# Fitting a nanobody to a helix-turn-helix protein

How can a binder grip a surface that mixes charged side chains, nonpolar patches and exposed backbone? Polar groups need new partners when they lose water, while nonpolar groups need a close fit. The site considered here, on a helix-turn-helix protein from Streptomyces, poses both problems across its helices and loops.

Target sequence: MTYIPWFSMRHRSTVQCVLDLRSSFGLAVREARVQLGWSQERLSVESGLDRTYVSGLERGKRNPSLLTQARLADALGTPLYVLVKQAEESASAVRLQSG

Starting nanobody: QLQLVESGGGLVQAGGSMRLSCAASGTIDFDLMGWHRQAPGKQRELVARIYNERINYDDSVKGRFTISRDNTKNTVYLQMNSLKVEDTAVYYCAAKYFNLNLASGAITYWGQGTQVTVSS

A model of the two together, with the target as the first chain:
């Protein structure tokens, strides 16, 4: 834990939600890809995105534009709202027990 | 009750051709339809699918199999050419329904399967 204690209560709620969503969206993309039996290279080809970008996105290191998200969803064969729903629900489960 | 009804399987000689059909009953329009197969002792694997205008094939069937769709009938077809003994499997039709009210946002419907046997 490497954050400043004076800001932990207030700053955590806003900044952590944004950071959680990038990680949770990356996880949703990874899970959809794995269900297809695809490598990251296969998803790179199908989406037209760099392999390095796909890898970083799945690990939550990228902040994809709306159109990049749509491109990923189309390649994976799902509406974007499904990926976003899964990401938001996963982010909630990480912060709180699902229920 | 929604059902997927497959037809067209059977026995065929290696090098031959076969066409599978799958019709969805009911009033649901599917954005995603496709075919999977399961050989004895193996896991079910994706063969081909259509999502809107995007088509994907497994590498093992690319160039030999063609998937097509008739949206007005909720029917998907698999044309299988240059069949090999390795294509022997039970072939399953799959269709995926997307809705925000579903727990994962989606549910997959499966047909009962049709046997395809390729003899040498």

All structures here are modeled, so every effect on binding is a prediction and not a measurement. Residues are numbered sequentially along each chain, without an antibody scheme. Each design changes the incumbent, the best binder so far, and is compared with it.

## 1. R54Y, F98V and L102D

My prediction is that R54Y, F98V and L102D together greatly weaken binding. In the starting binder, Arg54 of CDR2 forms salt bridges with target Glu46 and Asp74. In CDR3, Phe98 rests on target Thr78 and Pro79, and the Leu102 backbone hydrogen-bonds to target Lys85. The variant has no reliable pose, so lost charge and lost aromatic surface are only plausible causes.

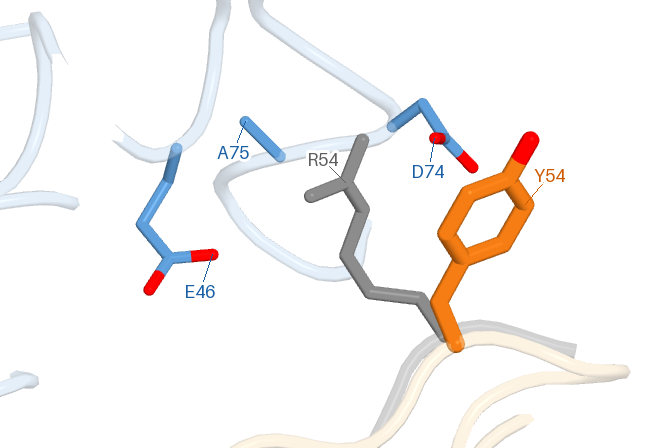
R54Y overlaid on the earlier pose, with the old side chain gray, the new one orange, and target Glu46, Asp74 and Ala75 blue. Here and below, any dashes link polar atoms that lie close in one sampled model; the description keeps to bonds found in a majority of the models.

## 2. S104N

The computed outcome of S104N is a complex of about the same stability. Ser104 of CDR3 only grazes target Val82, Lys85 and Gln86. Asparagine gains a hydrogen bond from its backbone to target Gln86, without evident benefit, and the starting binder remains the incumbent.

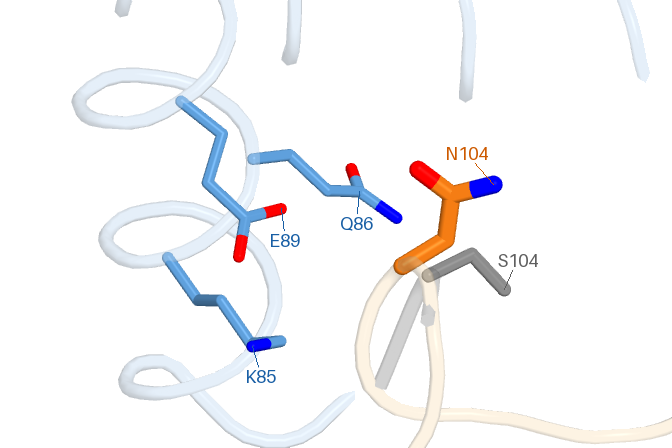
S104N beside target Lys85, Gln86 and Glu89.

## 3. N99S, A103P and S104G

In the variant with N99S, A103P and S104G, the predicted interaction is strengthened, and all three changes carry forward. Binder position 99 still skims target Tyr81, Pro103 makes no lasting contact, and the Gly104 backbone hydrogen-bonds to target Gln86. That bond brings no gain in design 2, so a likelier explanation is loop shape: proline restricts the backbone, while glycine permits unusual turns.

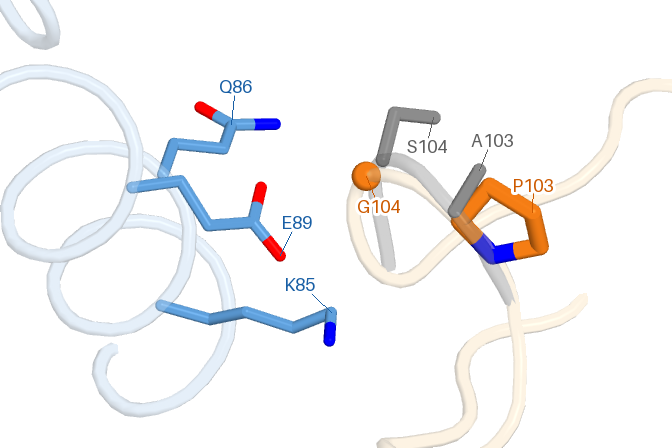
S104G and A103P near target Lys85, Gln86 and Glu89.

## 4. L102Y and G105I

L102Y and G105I are expected to make the nanobody bind far worse. Binder Leu102 and Gly105 lie lightly against target Lys85, with Gly105 also near target Val82. Larger side chains may crowd this helix or distort CDR3, but there is no dependable pose to confirm either.

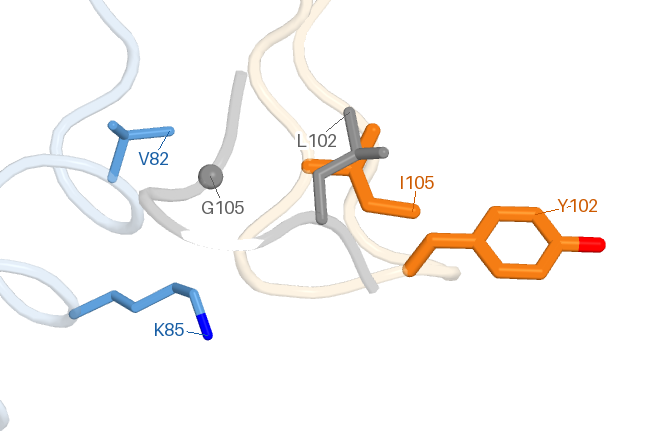
G105I and L102Y overlaid on the earlier pose, near target Val82 and Lys85.

## 5. R54Y, S99Y and G104M

My expectation is that R54Y, S99Y and G104M weaken binding severely. The binder gives up the charge that pairs with target Glu46 and Asp74, adds bulk near target Tyr81, and loses a flexible glycine beside target Gln86. Any of these could matter, and the variant cannot be placed with confidence.

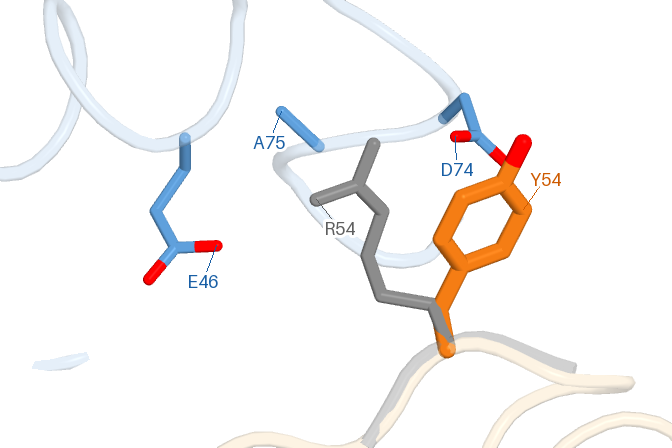
R54Y overlaid on the earlier pose, with target Glu46, Asp74 and Ala75.

## 6. R49Y and F98P

The modeled outcome of R49Y with F98P is a strongly destabilized complex of uncertain geometry. In the incumbent, Arg49 of CDR2 lies against target Leu36 and hydrogen-bonds to the backbone of target Ala75 and Leu76. Tyrosine probably cannot reproduce those bonds, and proline lacks the broad ring that covers target Thr78, Pro79 and Val82.

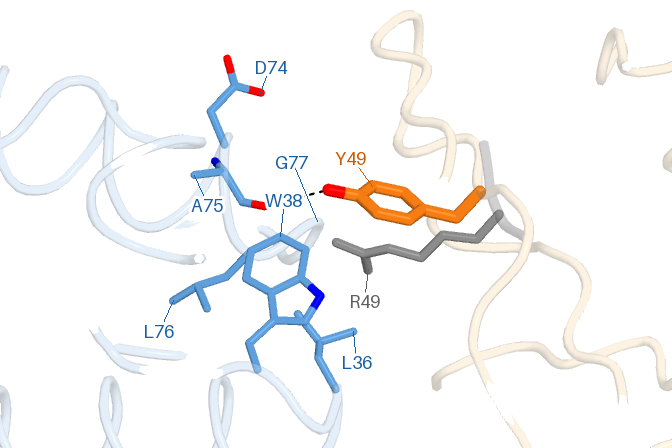
R49Y among target Leu36, Trp38, Ala75 and Leu76.

## 7. F98Q, G104P and G105H

In the F98Q, G104P and G105H variant, the predicted interaction is greatly weakened, and no convincing pose emerges. Polar glutamine seems a poor partner for nonpolar target Pro79 and Val82. Replacing both glycines may also stop CDR3 from presenting its backbone to target Gln86.

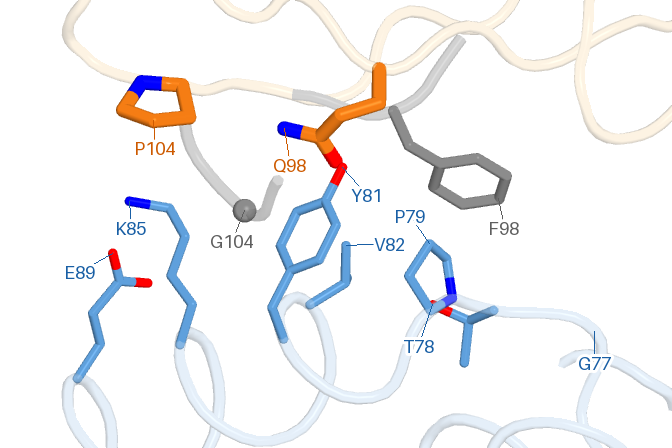
F98Q and G104P overlaid on the earlier pose, near target Thr78, Pro79, Val82 and Lys85.

## 8. R54G, S99R and L100F

R54G, S99R and L100F make the nanobody a far worse predicted binder. Glycine cannot form the salt bridges to target Glu46 and Asp74, and the new arginine belongs to a different loop. Phenylalanine replaces a leucine that already fits against target Tyr81. Without a trustworthy pose, these effects remain conjecture.

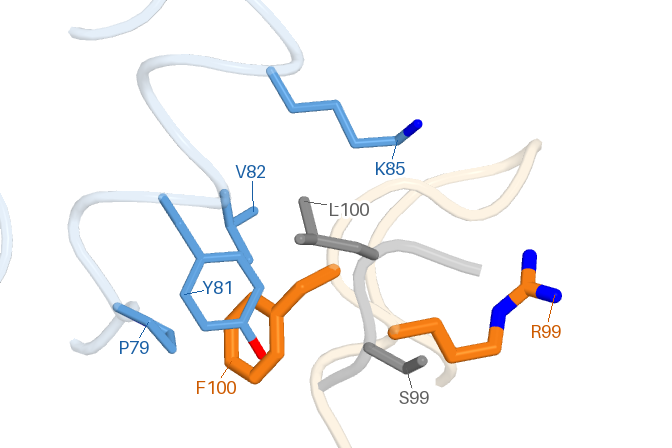
L100F and S99R overlaid on the earlier pose, near target Pro79, Tyr81, Val82 and Lys85.

## 9. L32F, Y57F and L102I

My prediction is that L32F, Y57F and L102I leave binding about the same, so they are not kept. Phe32 in CDR1 meets target Gly77 as leucine does, and binder Ile102 stays peripheral. Binder position 57 reaches target Arg42 through its backbone, a bond that survives loss of the hydroxyl. Elsewhere, binder Tyr51 gains contact with target Pro79 while binder Arg49 and Arg54 lose some contacts, perhaps an even trade.

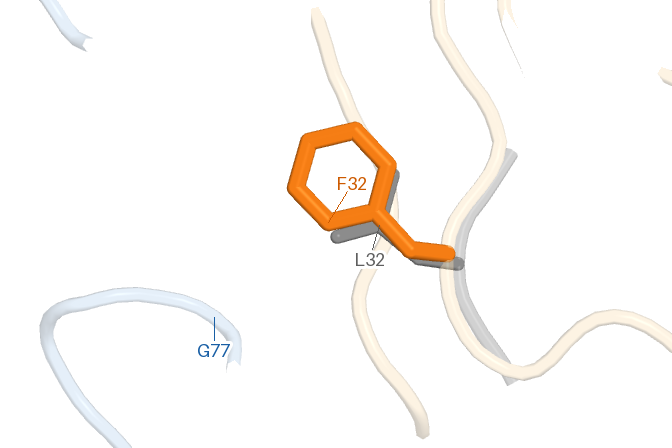
L32F beside target Gly77.

## 10. R49Y, L100Q and G105L

The computed outcome of R49Y, L100Q and G105L is a much less stable complex, with no settled pose. The binder again loses the arginine that bonds to the backbone of target Ala75 and Leu76. A polar group against target Tyr81 and extra bulk near target Val82 may add to the cost.

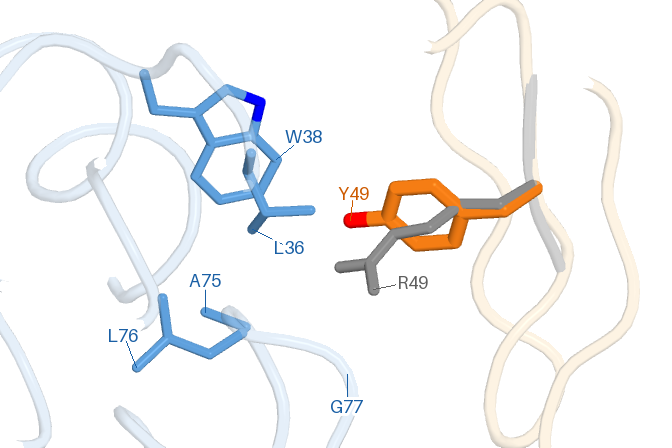
R49Y overlaid on the earlier pose, near target Leu36, Ala75 and Leu76.

## 11. Y51L, N56L and F98I

In the Y51L, N56L and F98I variant, the modeled interaction is sharply weakened. In the incumbent's CDR2, Tyr51 hydrogen-bonds to the backbone of target Thr78, while Asn56 touches target Trp38 and bonds to target Glu46. Leucine side chains cannot form such bonds, and isoleucine removes the ring over target Pro79. These are inferred losses, since the pose is unresolved.

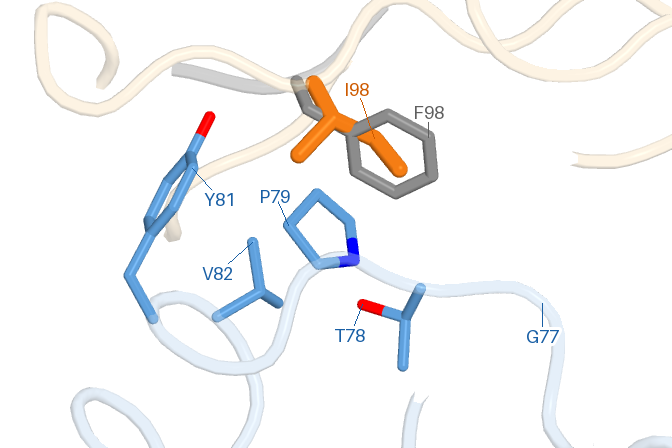
F98I overlaid on the earlier pose, near target Thr78, Pro79 and Val82.

## 12. N52R and A106V

N52R and A106V are predicted to make the nanobody bind better, and both join the incumbent. Neither old residue contacts the target consistently. Now binder Arg52 brushes target Pro79, binder Val106 brushes target Gln86, and binder Tyr51 extends its packing to target Pro79. Such light new contacts suggest an indirect benefit, which cannot be assigned to either change alone.

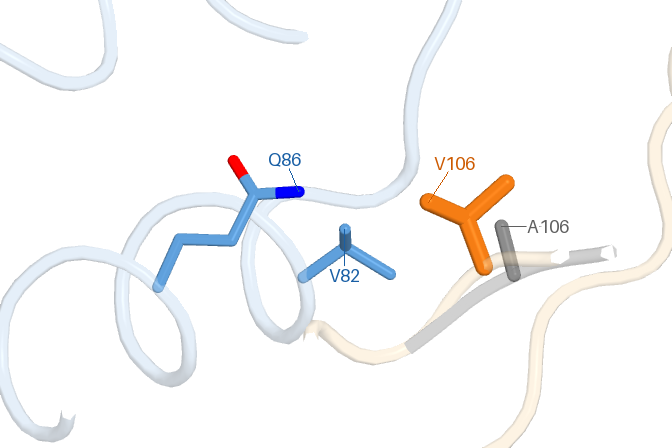
A106V near target Val82 and Gln86.

## 13. Y51S and N56W

My expectation is that Y51S with N56W weakens binding. Serine loses tyrosine's hold on target Gly77, Thr78 and Pro79. Tryptophan lies against target Val45 in place of asparagine's contacts with target Trp38 and Glu46. The binder adopts a different pose, suggesting that one or both original residues help orient it.

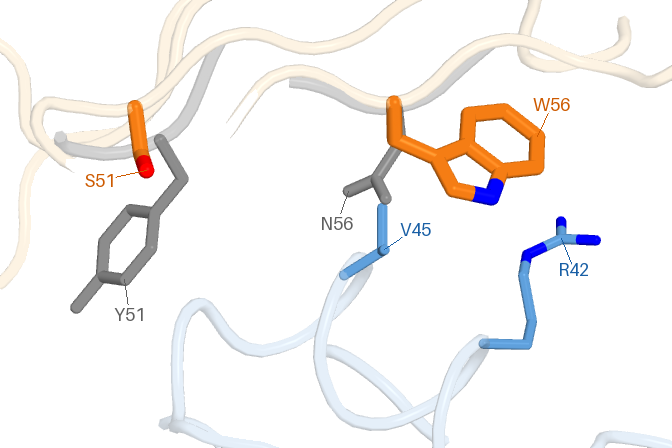
N56W and Y51S with target Arg42 and Val45, the old binder overlaid on the new pose.

## 14. L32Y

The predicted outcome of L32Y is a more stable complex, and this design becomes the incumbent. Tyrosine sits against target Gly77, as leucine does. Elsewhere, binder Val106 settles onto target Val82 and binder Arg49 leaves target Leu36. A flat ring may suit the exposed backbone at glycine, yet phenylalanine brings no net gain alongside the other changes in design 9. The contacts do not fully explain the improvement.

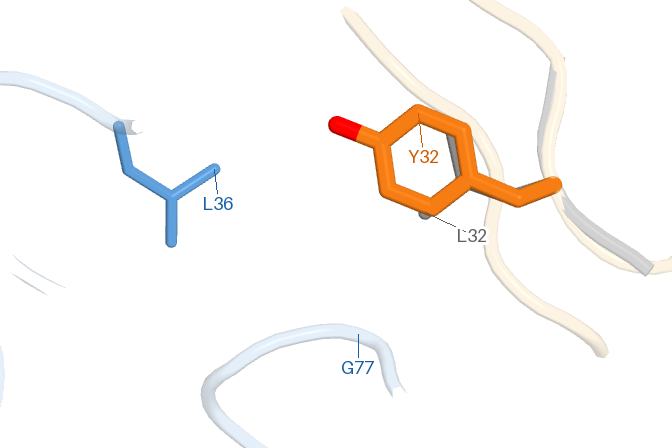
L32Y beside target Leu36 and Gly77.

## 15. G104N, G105I and V106A

In the G104N, G105I and V106A variant, the computed interaction is greatly weakened. Binder Ile105 gains packing against target Tyr81, Val82 and Lys85. However, position 104 loses its backbone bonds to target Gln86 and Glu89, position 106 releases target Val82, and binder Tyr51 and Phe98 also lose contacts. Filling one space apparently disturbs the surrounding fit.

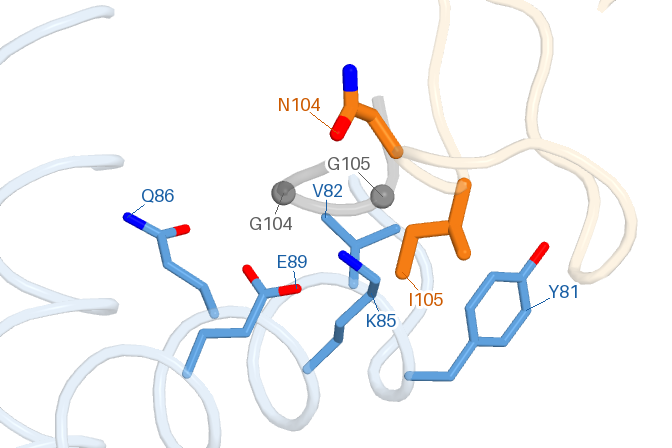
G105I and G104N along target Tyr81, Val82, Lys85, Gln86 and Glu89.

## 16. F98V and L100F

F98V and L100F are expected to make the nanobody bind far worse. Binder Phe100 keeps leucine's contacts with target Tyr81 and Lys85. Binder Val98 touches target Pro79 and Tyr81, but loses Thr78, Val82 and the backbone bond to Tyr81. The contacts therefore cast more suspicion on position 98.

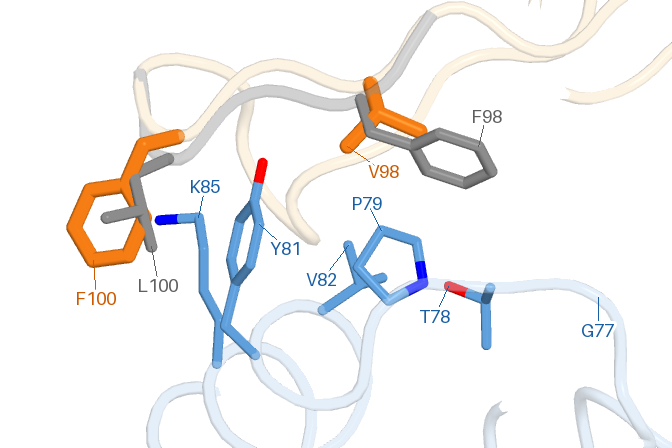
F98V and L100F near target Thr78, Pro79, Tyr81, Val82 and Lys85.

## 17. F98V

My prediction is that F98V alone greatly weakens binding. Valine reaches target Pro79, Tyr81 and Val82, but loses the Thr78 contact and the backbone bond to Tyr81. Binder Tyr51 also loses its bond to target Thr78 and its contact with target Pro79. Being nonpolar is evidently not enough here, and the ring probably supports the neighboring contacts too.

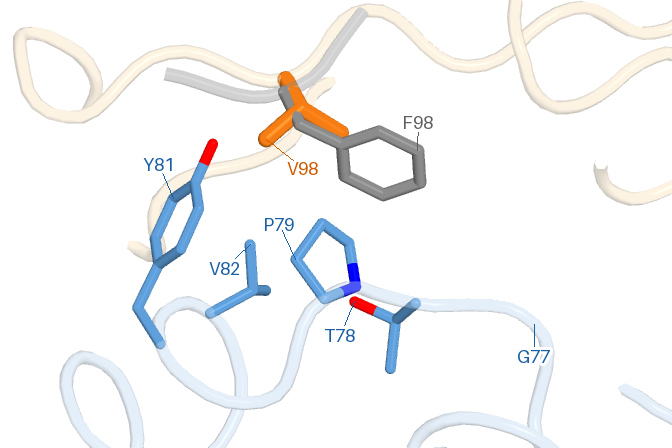
F98V against target Thr78, Pro79, Tyr81 and Val82.

## 18. L100W and P103Q

The modeled outcome of L100W with P103Q is a destabilized complex. Binder Trp100 keeps leucine's contacts and adds packing on target Lys85. Binder Gln103 hydrogen-bonds to target Glu89, and the binder's Ser99 backbone bonds to target Tyr81. Against these gains, binder Arg54 loses its bond to the backbone of target Asp74. The contacts do not readily explain the decline, though losing proline's rigidity might contribute.

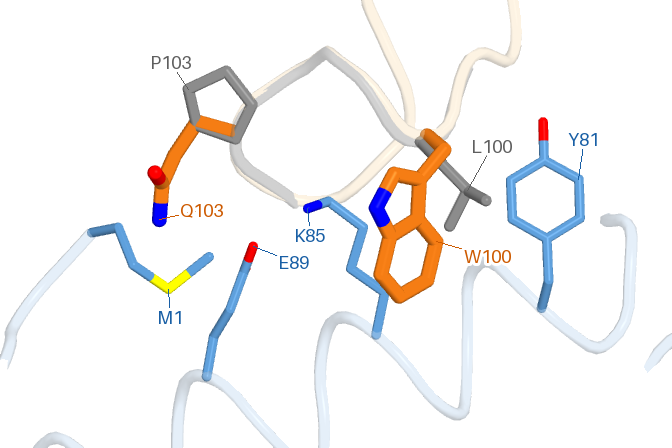
L100W and P103Q near target Tyr81, Lys85 and Glu89.

## What this target asks of a binder

Design 14 is the best overall, carrying L32Y, N52R, N99S, A103P, S104G and A106V. It is predicted to bind far better than the starting nanobody, and its interface is modeled with confidence.

Final sequence: QLQLVESGGGLVQAGGSMRLSCAASGTIDFDYMGWHRQAPGKQRELVARIYRERINYDDSVKGRFTISRDNTKNTVYLQMNSLKVEDTAVYYCAAKYFSLNLPGGVITYWGQGTQVTVSS

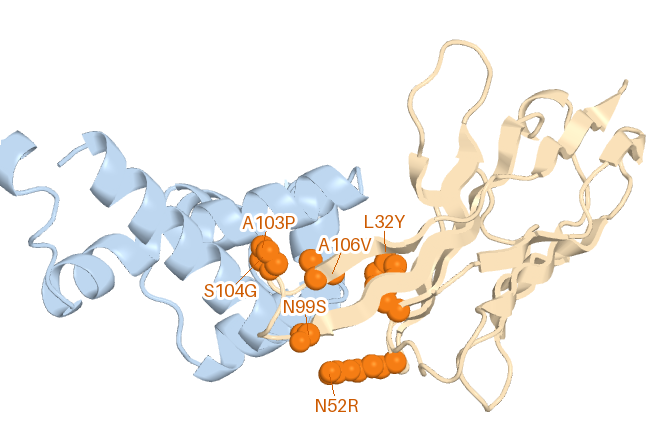
The final complex, with the target pale blue, the binder pale orange, and side chains that differ from the start as orange spheres.

In CDR2, the predictions favor polar partners for the target's acids and exposed backbone. Binder Arg54 pairs with target Glu46 and Asp74, binder Arg49 bonds to the backbone of target Ala75, and binder Asn56 meets target Trp38 and Glu46. Over the target loop from Gly77 to Pro79, they favor the binder's aromatic Tyr32, Tyr51 and Phe98. Single changes support the choices at 32 and 98, while the others rest on contacts and combined changes.

Along the target helix from Tyr81 to Glu89, the predictions favor a CDR3 that hydrogen-bonds through its backbone, with moderate nonpolar side chains at Leu100 and Val106 and a compact stretch of Pro103, Gly104 and Gly105. They disfavor designs that remove the arginines at 49 or 54, strip the rings from 51 or 98, enlarge position 100, or put bulk at 105, even where that bulk adds contacts.